Designing a minibinder against a DUF4843 domain-containing protein

The target is a DUF4843 domain-containing protein from Bacteroidota.

Target sequence: MEQNNMLKHYLTIGFIISLIAIIGSCKDDYYDQIGEFYYVNETNYSITYETGLSEFNVAPKSTTVFKEKTRGVGKEVIASNYNVPRAHYGREFTIKFNNVKYLINVKEFDINSVRNIKNFVAEKIGENNYKLTYTFTEADYNRAVTCP

Starting binder sequence: QHEREITPDDMFEISDDMFEDVVEYQGEPSEEALSAAMTRVRNFLARYLDPGEEEEALKEVRRRLRRRLRELQRQQ

The predicted pose of the binder on its target:
């Protein structure tokens, strides 16, 4: 039997599958996911920060919540694929405690950085929905400086 | 909470910041740093741009960051 006949069938099937994938891929590569971002302030200080894009605050001993819809890549929704909300982006990201002490120029990989999704405690609360909790602690205040 | 609209310059500045942060943490400019930065940029832009706008913005950001990567690698 001719090996070419089997190869032709193989190539024909592969070509058809490729065409179907191309047509489908225009809309099927992402999905909506919902992040519920909880910012817990365990300190007695008002926490604020602002960037060129936004302002954010959390009252003493209080929690502020953001619900954000994002788009995921691929089919797997996992906590590490989330990014922190817009309020945490900008030039010279500085966190203020009662306008008395400051965490100046906070980087993503700093200790307990609010800019790093890995410092959030994640809980899956739905198929495409996570609750992501970040906590400001007294240790964060103690690391802050008095002169920005 | 007060937020203003995102401009193209804002997108580029934020993407540069994300890339530089990853490069600093990893210790050198690399394709892995670029890939990690692009994931962060994609997740950020998805909140502010429609899908078509997001795709076009990501192409431009990727091109810009790849150029920066090559520049940083030449300075080593």

All structures and effects on binding described here are computed predictions, and none has been tested by experiment.

Problem. The starting binder is the first reference, the design each trial must beat. Its D10, in helix 1, rests against target L53. How does D10->M fare?

Solution. It ranks lower and is discarded. The model cannot place this binder confidently, so contacts offer no explanation.

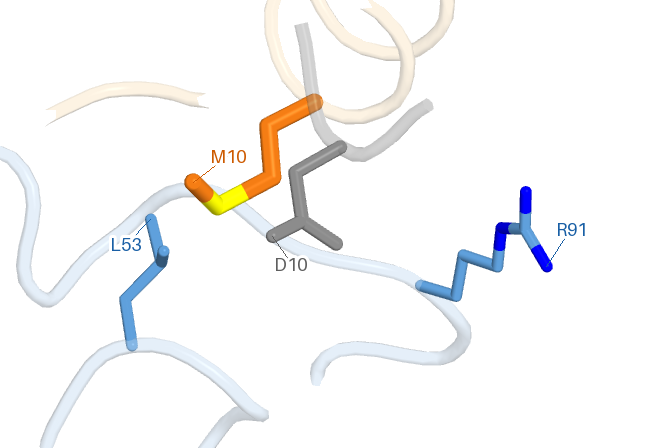
D10->M with target L53 and R91, showing the old side chain in gray, the new one in orange and target residues in blue. Throughout, dashed lines are the polar contacts of just the one model drawn; the text counts only contacts that most of the models share.

Problem. Binder I14, in helix 1, lies against target L53 and Y89. What follows from I14->R?

Solution. This trial ranks lower, again without a reliable pose. A long, charged side chain may be a poor match for these largely nonpolar partners.

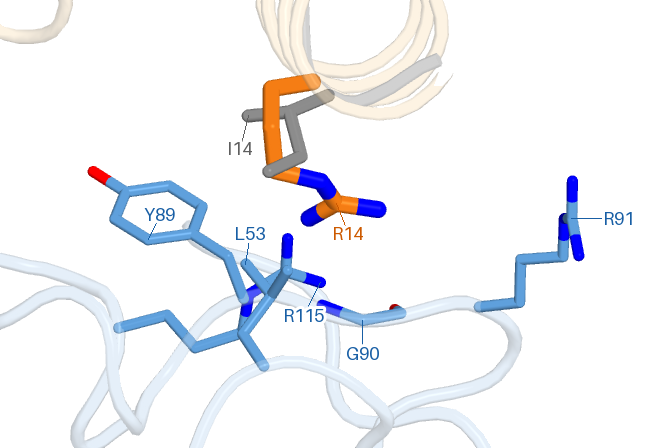
I14->R with target L53, Y89, G90, R91 and R115.

Problem. Binder M18, in helix 1, leans on target Y89. What does M18->Y do?

Solution. The design ranks higher and becomes the reference. Y18 hydrogen-bonds to target N83, although a few contacts elsewhere are lost. A rigid ring with a polar tip may suit this site better than flexible methionine.

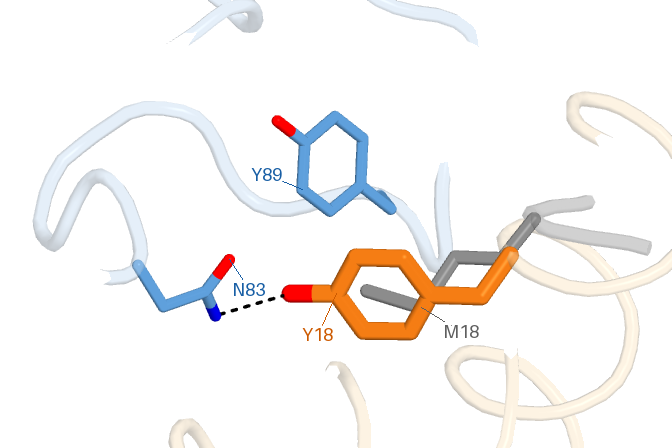
M18->Y with target N83 and Y89.

Problem. Binder E13, in helix 1, touches target R91. Where does E13->D rank?

Solution. It is about level with the reference, so E13 stays. The shorter acid contacts and hydrogen-bonds to target Y89 instead, apparently an even trade.

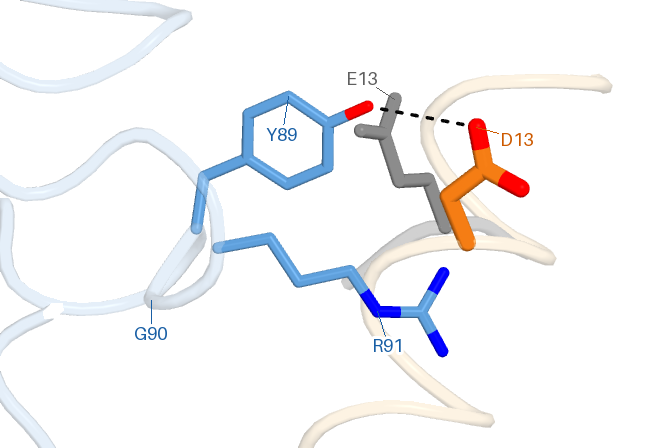
E13->D with target Y89, G90 and R91.

Problem. Binder R47, in helix 2, sits against target P85 and hydrogen-bonds to its backbone. What is the effect of R47->H?

Solution. The mutant ranks far higher and is the new reference. H47 nestles among target T70, N83, P85, R86 and Y89. It hydrogen-bonds to N83 and the V84 backbone, while its own backbone bonds to R86. A compact, polar ring seems able to fill this pocket and satisfy its polar groups together.

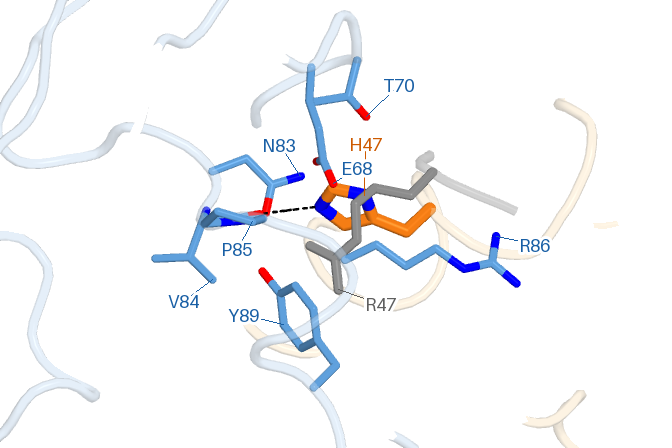
R47->H with target E68, T70 and N83 through R86, plus Y89.

Problem. Binder Y18 now rests on target Y89. How does Y18->K compare?

Solution. It ranks far lower. K18 only grazes target Y89 and E108, the binder shifts, and strand 1 loses hydrogen bonds. Lysine probably lacks the broad packing surface that tyrosine offers.

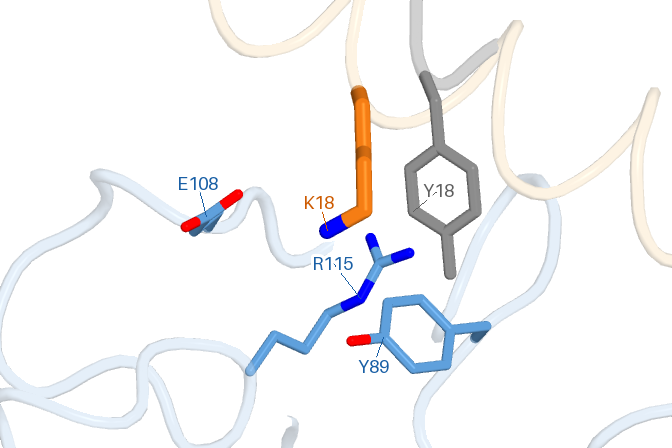
Y18->K with target Y89, E108 and R115.

Problem. Binder Y48, in helix 2, lies against target R86. What happens with Y48->Q?

Solution. The design falls far lower in rank. Q48 scarcely reaches R86, and the pose changes. Aromatic rings pack well against arginine, and losing the ring is the likely cost.

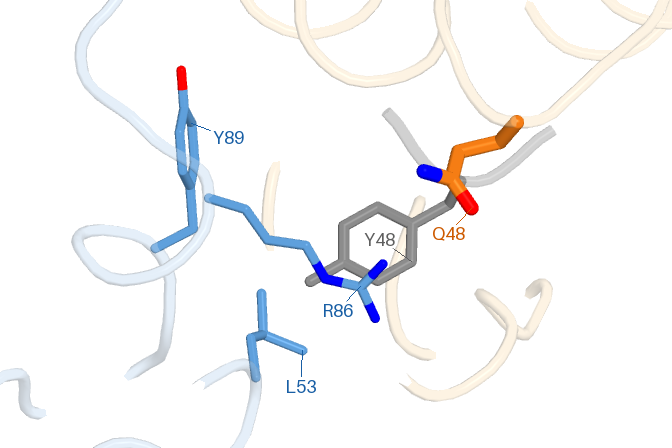
Y48->Q with target L53, R86 and Y89.

Problem. Binder H47 occupies the pocket around target N83 and P85. What comes of H47->L?

Solution. This mutation ranks far lower. L47 makes only glancing contact with target T70, N83 and P85, and the binder moves. Leucine is similar in size, so histidine's flat shape and hydrogen bonding probably matter more than bulk.

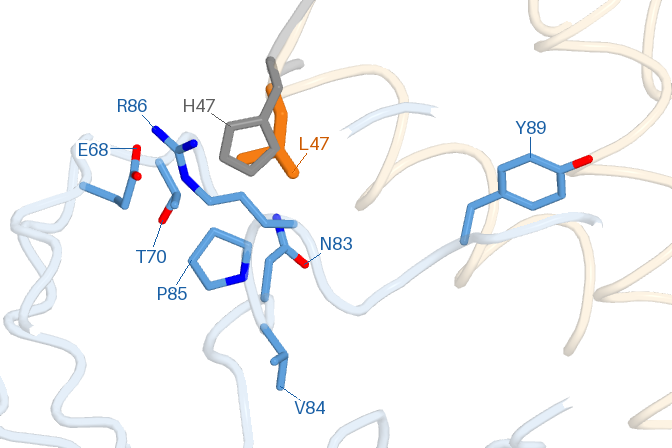
H47->L with target E68, T70 and N83 through R86, plus Y89.

Problem. In binder helix 2, N43 contacts and hydrogen-bonds to target V73 and N83, and Y48 touches target R86. V61, in helix 3, has no steady target contact. How do N43->H, Y48->F and V61->I fare together?

Solution. The combination ranks higher, and all three enter the reference. H43 keeps those hydrogen bonds and also reaches target G72 and N81. F48 touches both R86 and Y89, while I61 stays off the interface. Broader ring packing may explain the gain, but no single mutation can be credited.

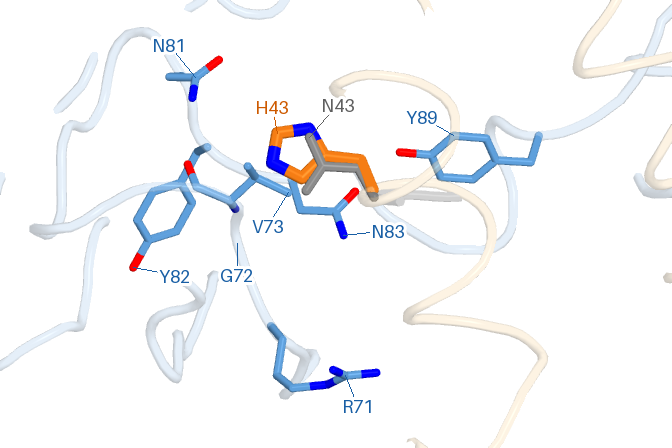
N43->H with target R71, G72, V73, N81, Y82, N83 and Y89.

Problem. In binder helix 1, D17 forms a salt bridge with target R91, and E24 brushes target K107. A46, in helix 2, touches target R71. What results from D17->S, E24->M and A46->E?

Solution. The set ranks far lower. S17 and M24 make no lasting contact, and although E46 hydrogen-bonds to target N83, helix 2 loses packing at target G72 and V73. The missing salt bridge or crowding at position 46 could be responsible.

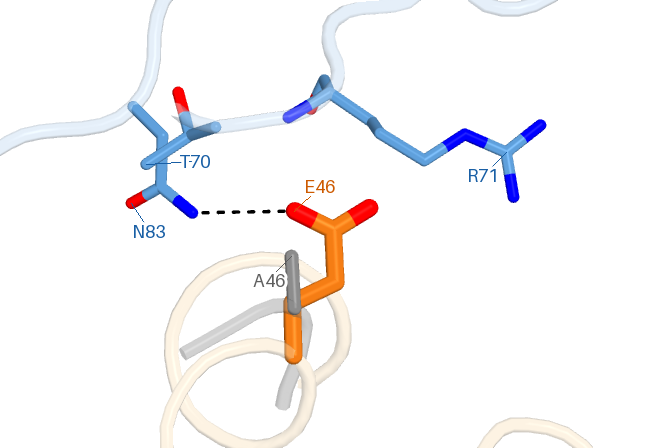
A46->E with target T70, R71 and N83.

Problem. Binder R40, in helix 2, makes a salt bridge with target E108. How does R40->Q rank?

Solution. It ranks lower. Q40 still hydrogen-bonds to E108, but a neutral amide presumably cannot replace the attraction between opposite charges.

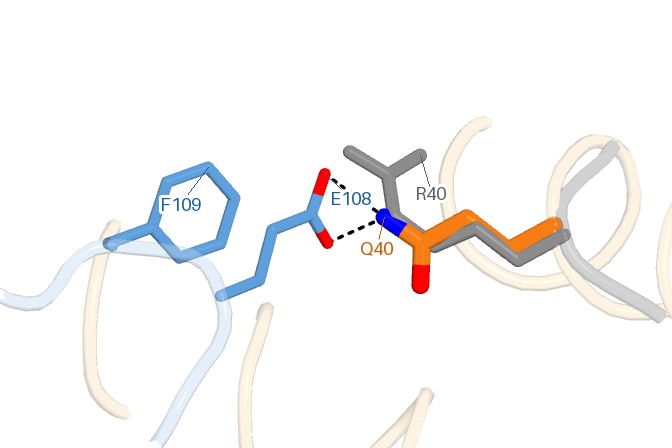
R40->Q with target E108 and F109.

Problem. In binder helix 1, D17 and D21 form salt bridges with target R91 and K107, respectively, while H47 fills its pocket. What do D17->A, D21->E and H47->G do?

Solution. Together they rank lower. A17 merely touches R91, and E21 pairs with target R115 and hydrogen-bonds to the target E108 backbone. G47 leaves the pocket nearly empty, a plausible cause, though this trial cannot separate the three.

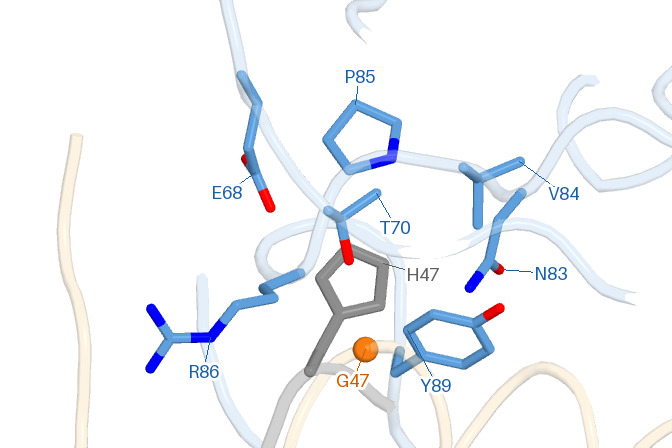
H47->G with target E68, T70 and N83 through R86, plus Y89.

Problem. Binder D10 now only skims target L53. What is the outcome of D10->F?

Solution. The mutant ranks far lower. F10 finds no steady partner, the pose shifts, and strand 1 loses its backbone pairing with target L53 and E55. Taken with D10->M, this suggests that large nonpolar side chains are unwelcome here.

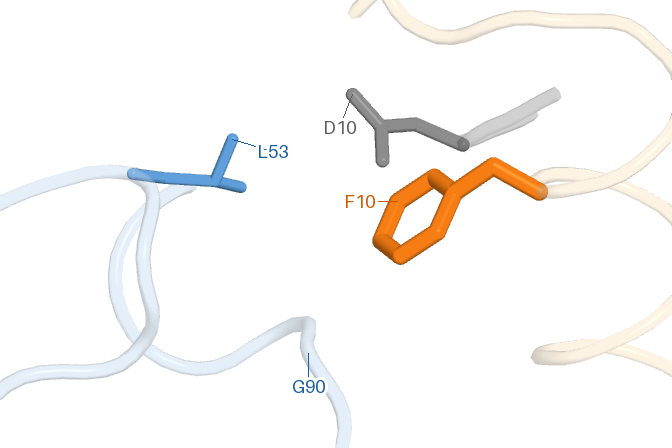
D10->F with target L53 and G90.

Problem. Binder E3, in strand 1, touches target S54 and forms a salt bridge with target R86. D17 pairs with target R91, and L58, in helix 3, grazes target Y30. How do E3->L, D17->E and L58->Y compare with the reference?

Solution. They rank lower. L3 lies against target L53 and S54, E17 touches R91 and bonds to the target E92 backbone, and Y58 has no steady contact. Both salt bridges and some strand hydrogen bonds disappear, and any of these losses could contribute.

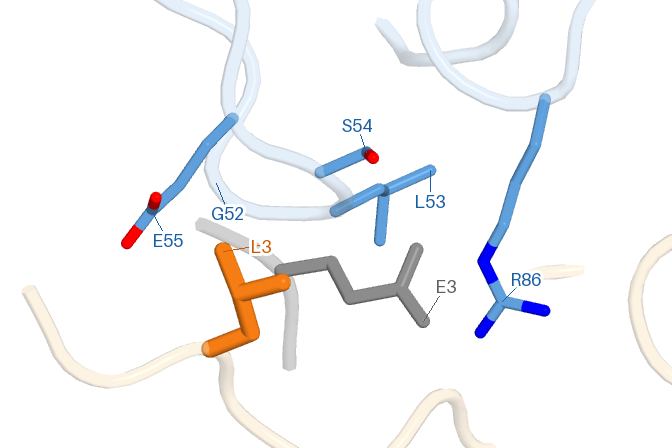
E3->L with target G52, L53, S54, E55 and R86.

Problem. Binder R42, in helix 2, lies across target D28, Y30 and V73, with a salt bridge to D28 and a hydrogen bond to the target D29 backbone. What does R42->V bring?

Solution. It ranks far lower. V42 still touches Y30 and V73 but loses both polar links, suggesting that arginine's reach and charge matter at this acidic loop.

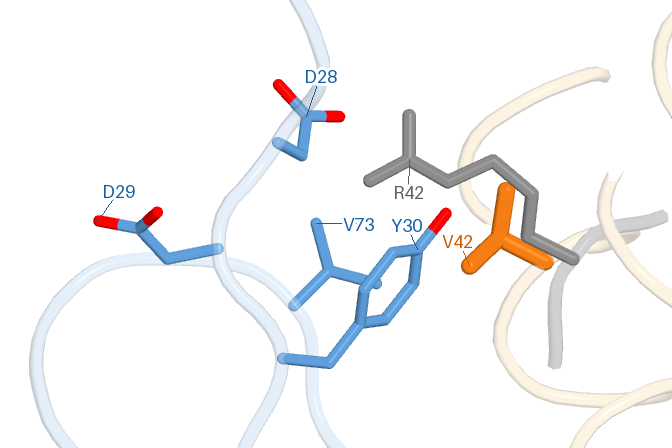
R42->V with target D28, D29, Y30 and V73.

Problem. Binder Q1, in strand 1, touches target F56. R42 engages the loop at target D28, and F48 rests on target R86 and Y89. Where do Q1->K, R42->T and F48->Q place the design?

Solution. They place it far lower. K1 adds contact with target F66, but T42 keeps only V73 and Q48 only R86. The earlier single mutations at 42 and 48 make these the likely sources of the drop.

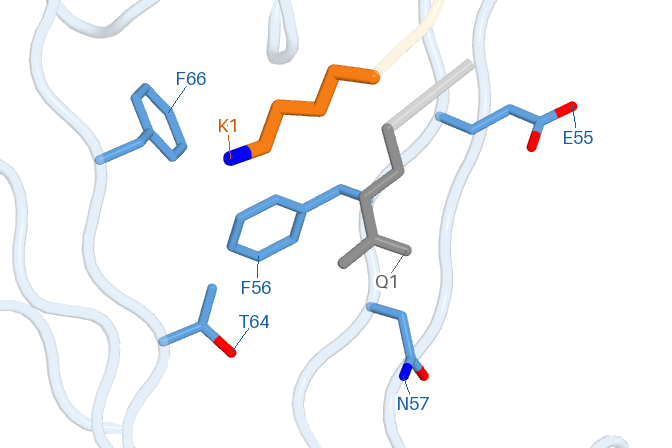
Q1->K with target E55, F56, N57, T64 and F66.

The best design carries M18->Y, N43->H, R47->H, Y48->F and V61->I. It ranks far higher than the start and has a confidently predicted interface.

Final binder sequence: QHEREITPDDMFEISDDYFEDVVEYQGEPSEEALSAAMTRVRHFLAHFLDPGEEEEALKEIRRRLRRRLRELQRQQ

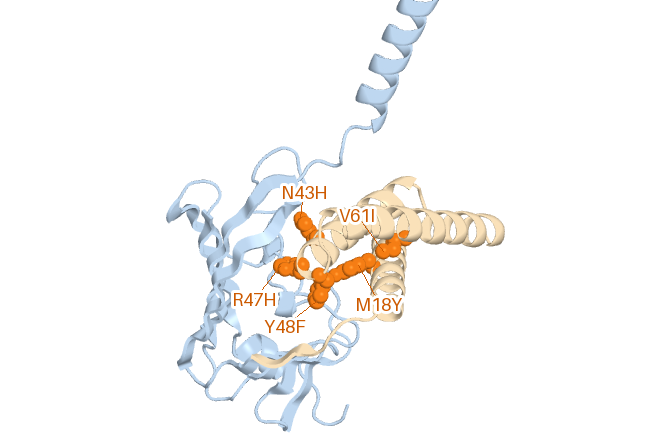
The final complex, with the target in pale blue, the binder in pale orange and side chains that differ from the start as orange spheres.

The predictions favor a binder with histidine at 47, filling the pocket around target N83 and P85 and hydrogen-bonding within it. They also favor aromatic rings at 18 and 48, against target Y89 and R86, and arginines at 40 and 42, facing target E108 and D28. Histidine at 43 and the acids at 3 and 17 appear useful, though they were changed only in combinations. Binder strand 1 pairs with the target backbone at L53 and E55, and position 13 accepts either acid.

The models argue against large nonpolar side chains at 10, arginine in place of isoleucine at 14, flexible polar replacements for the rings at 18 and 48, leucine at 47, and removing the positive charge at 40 or 42.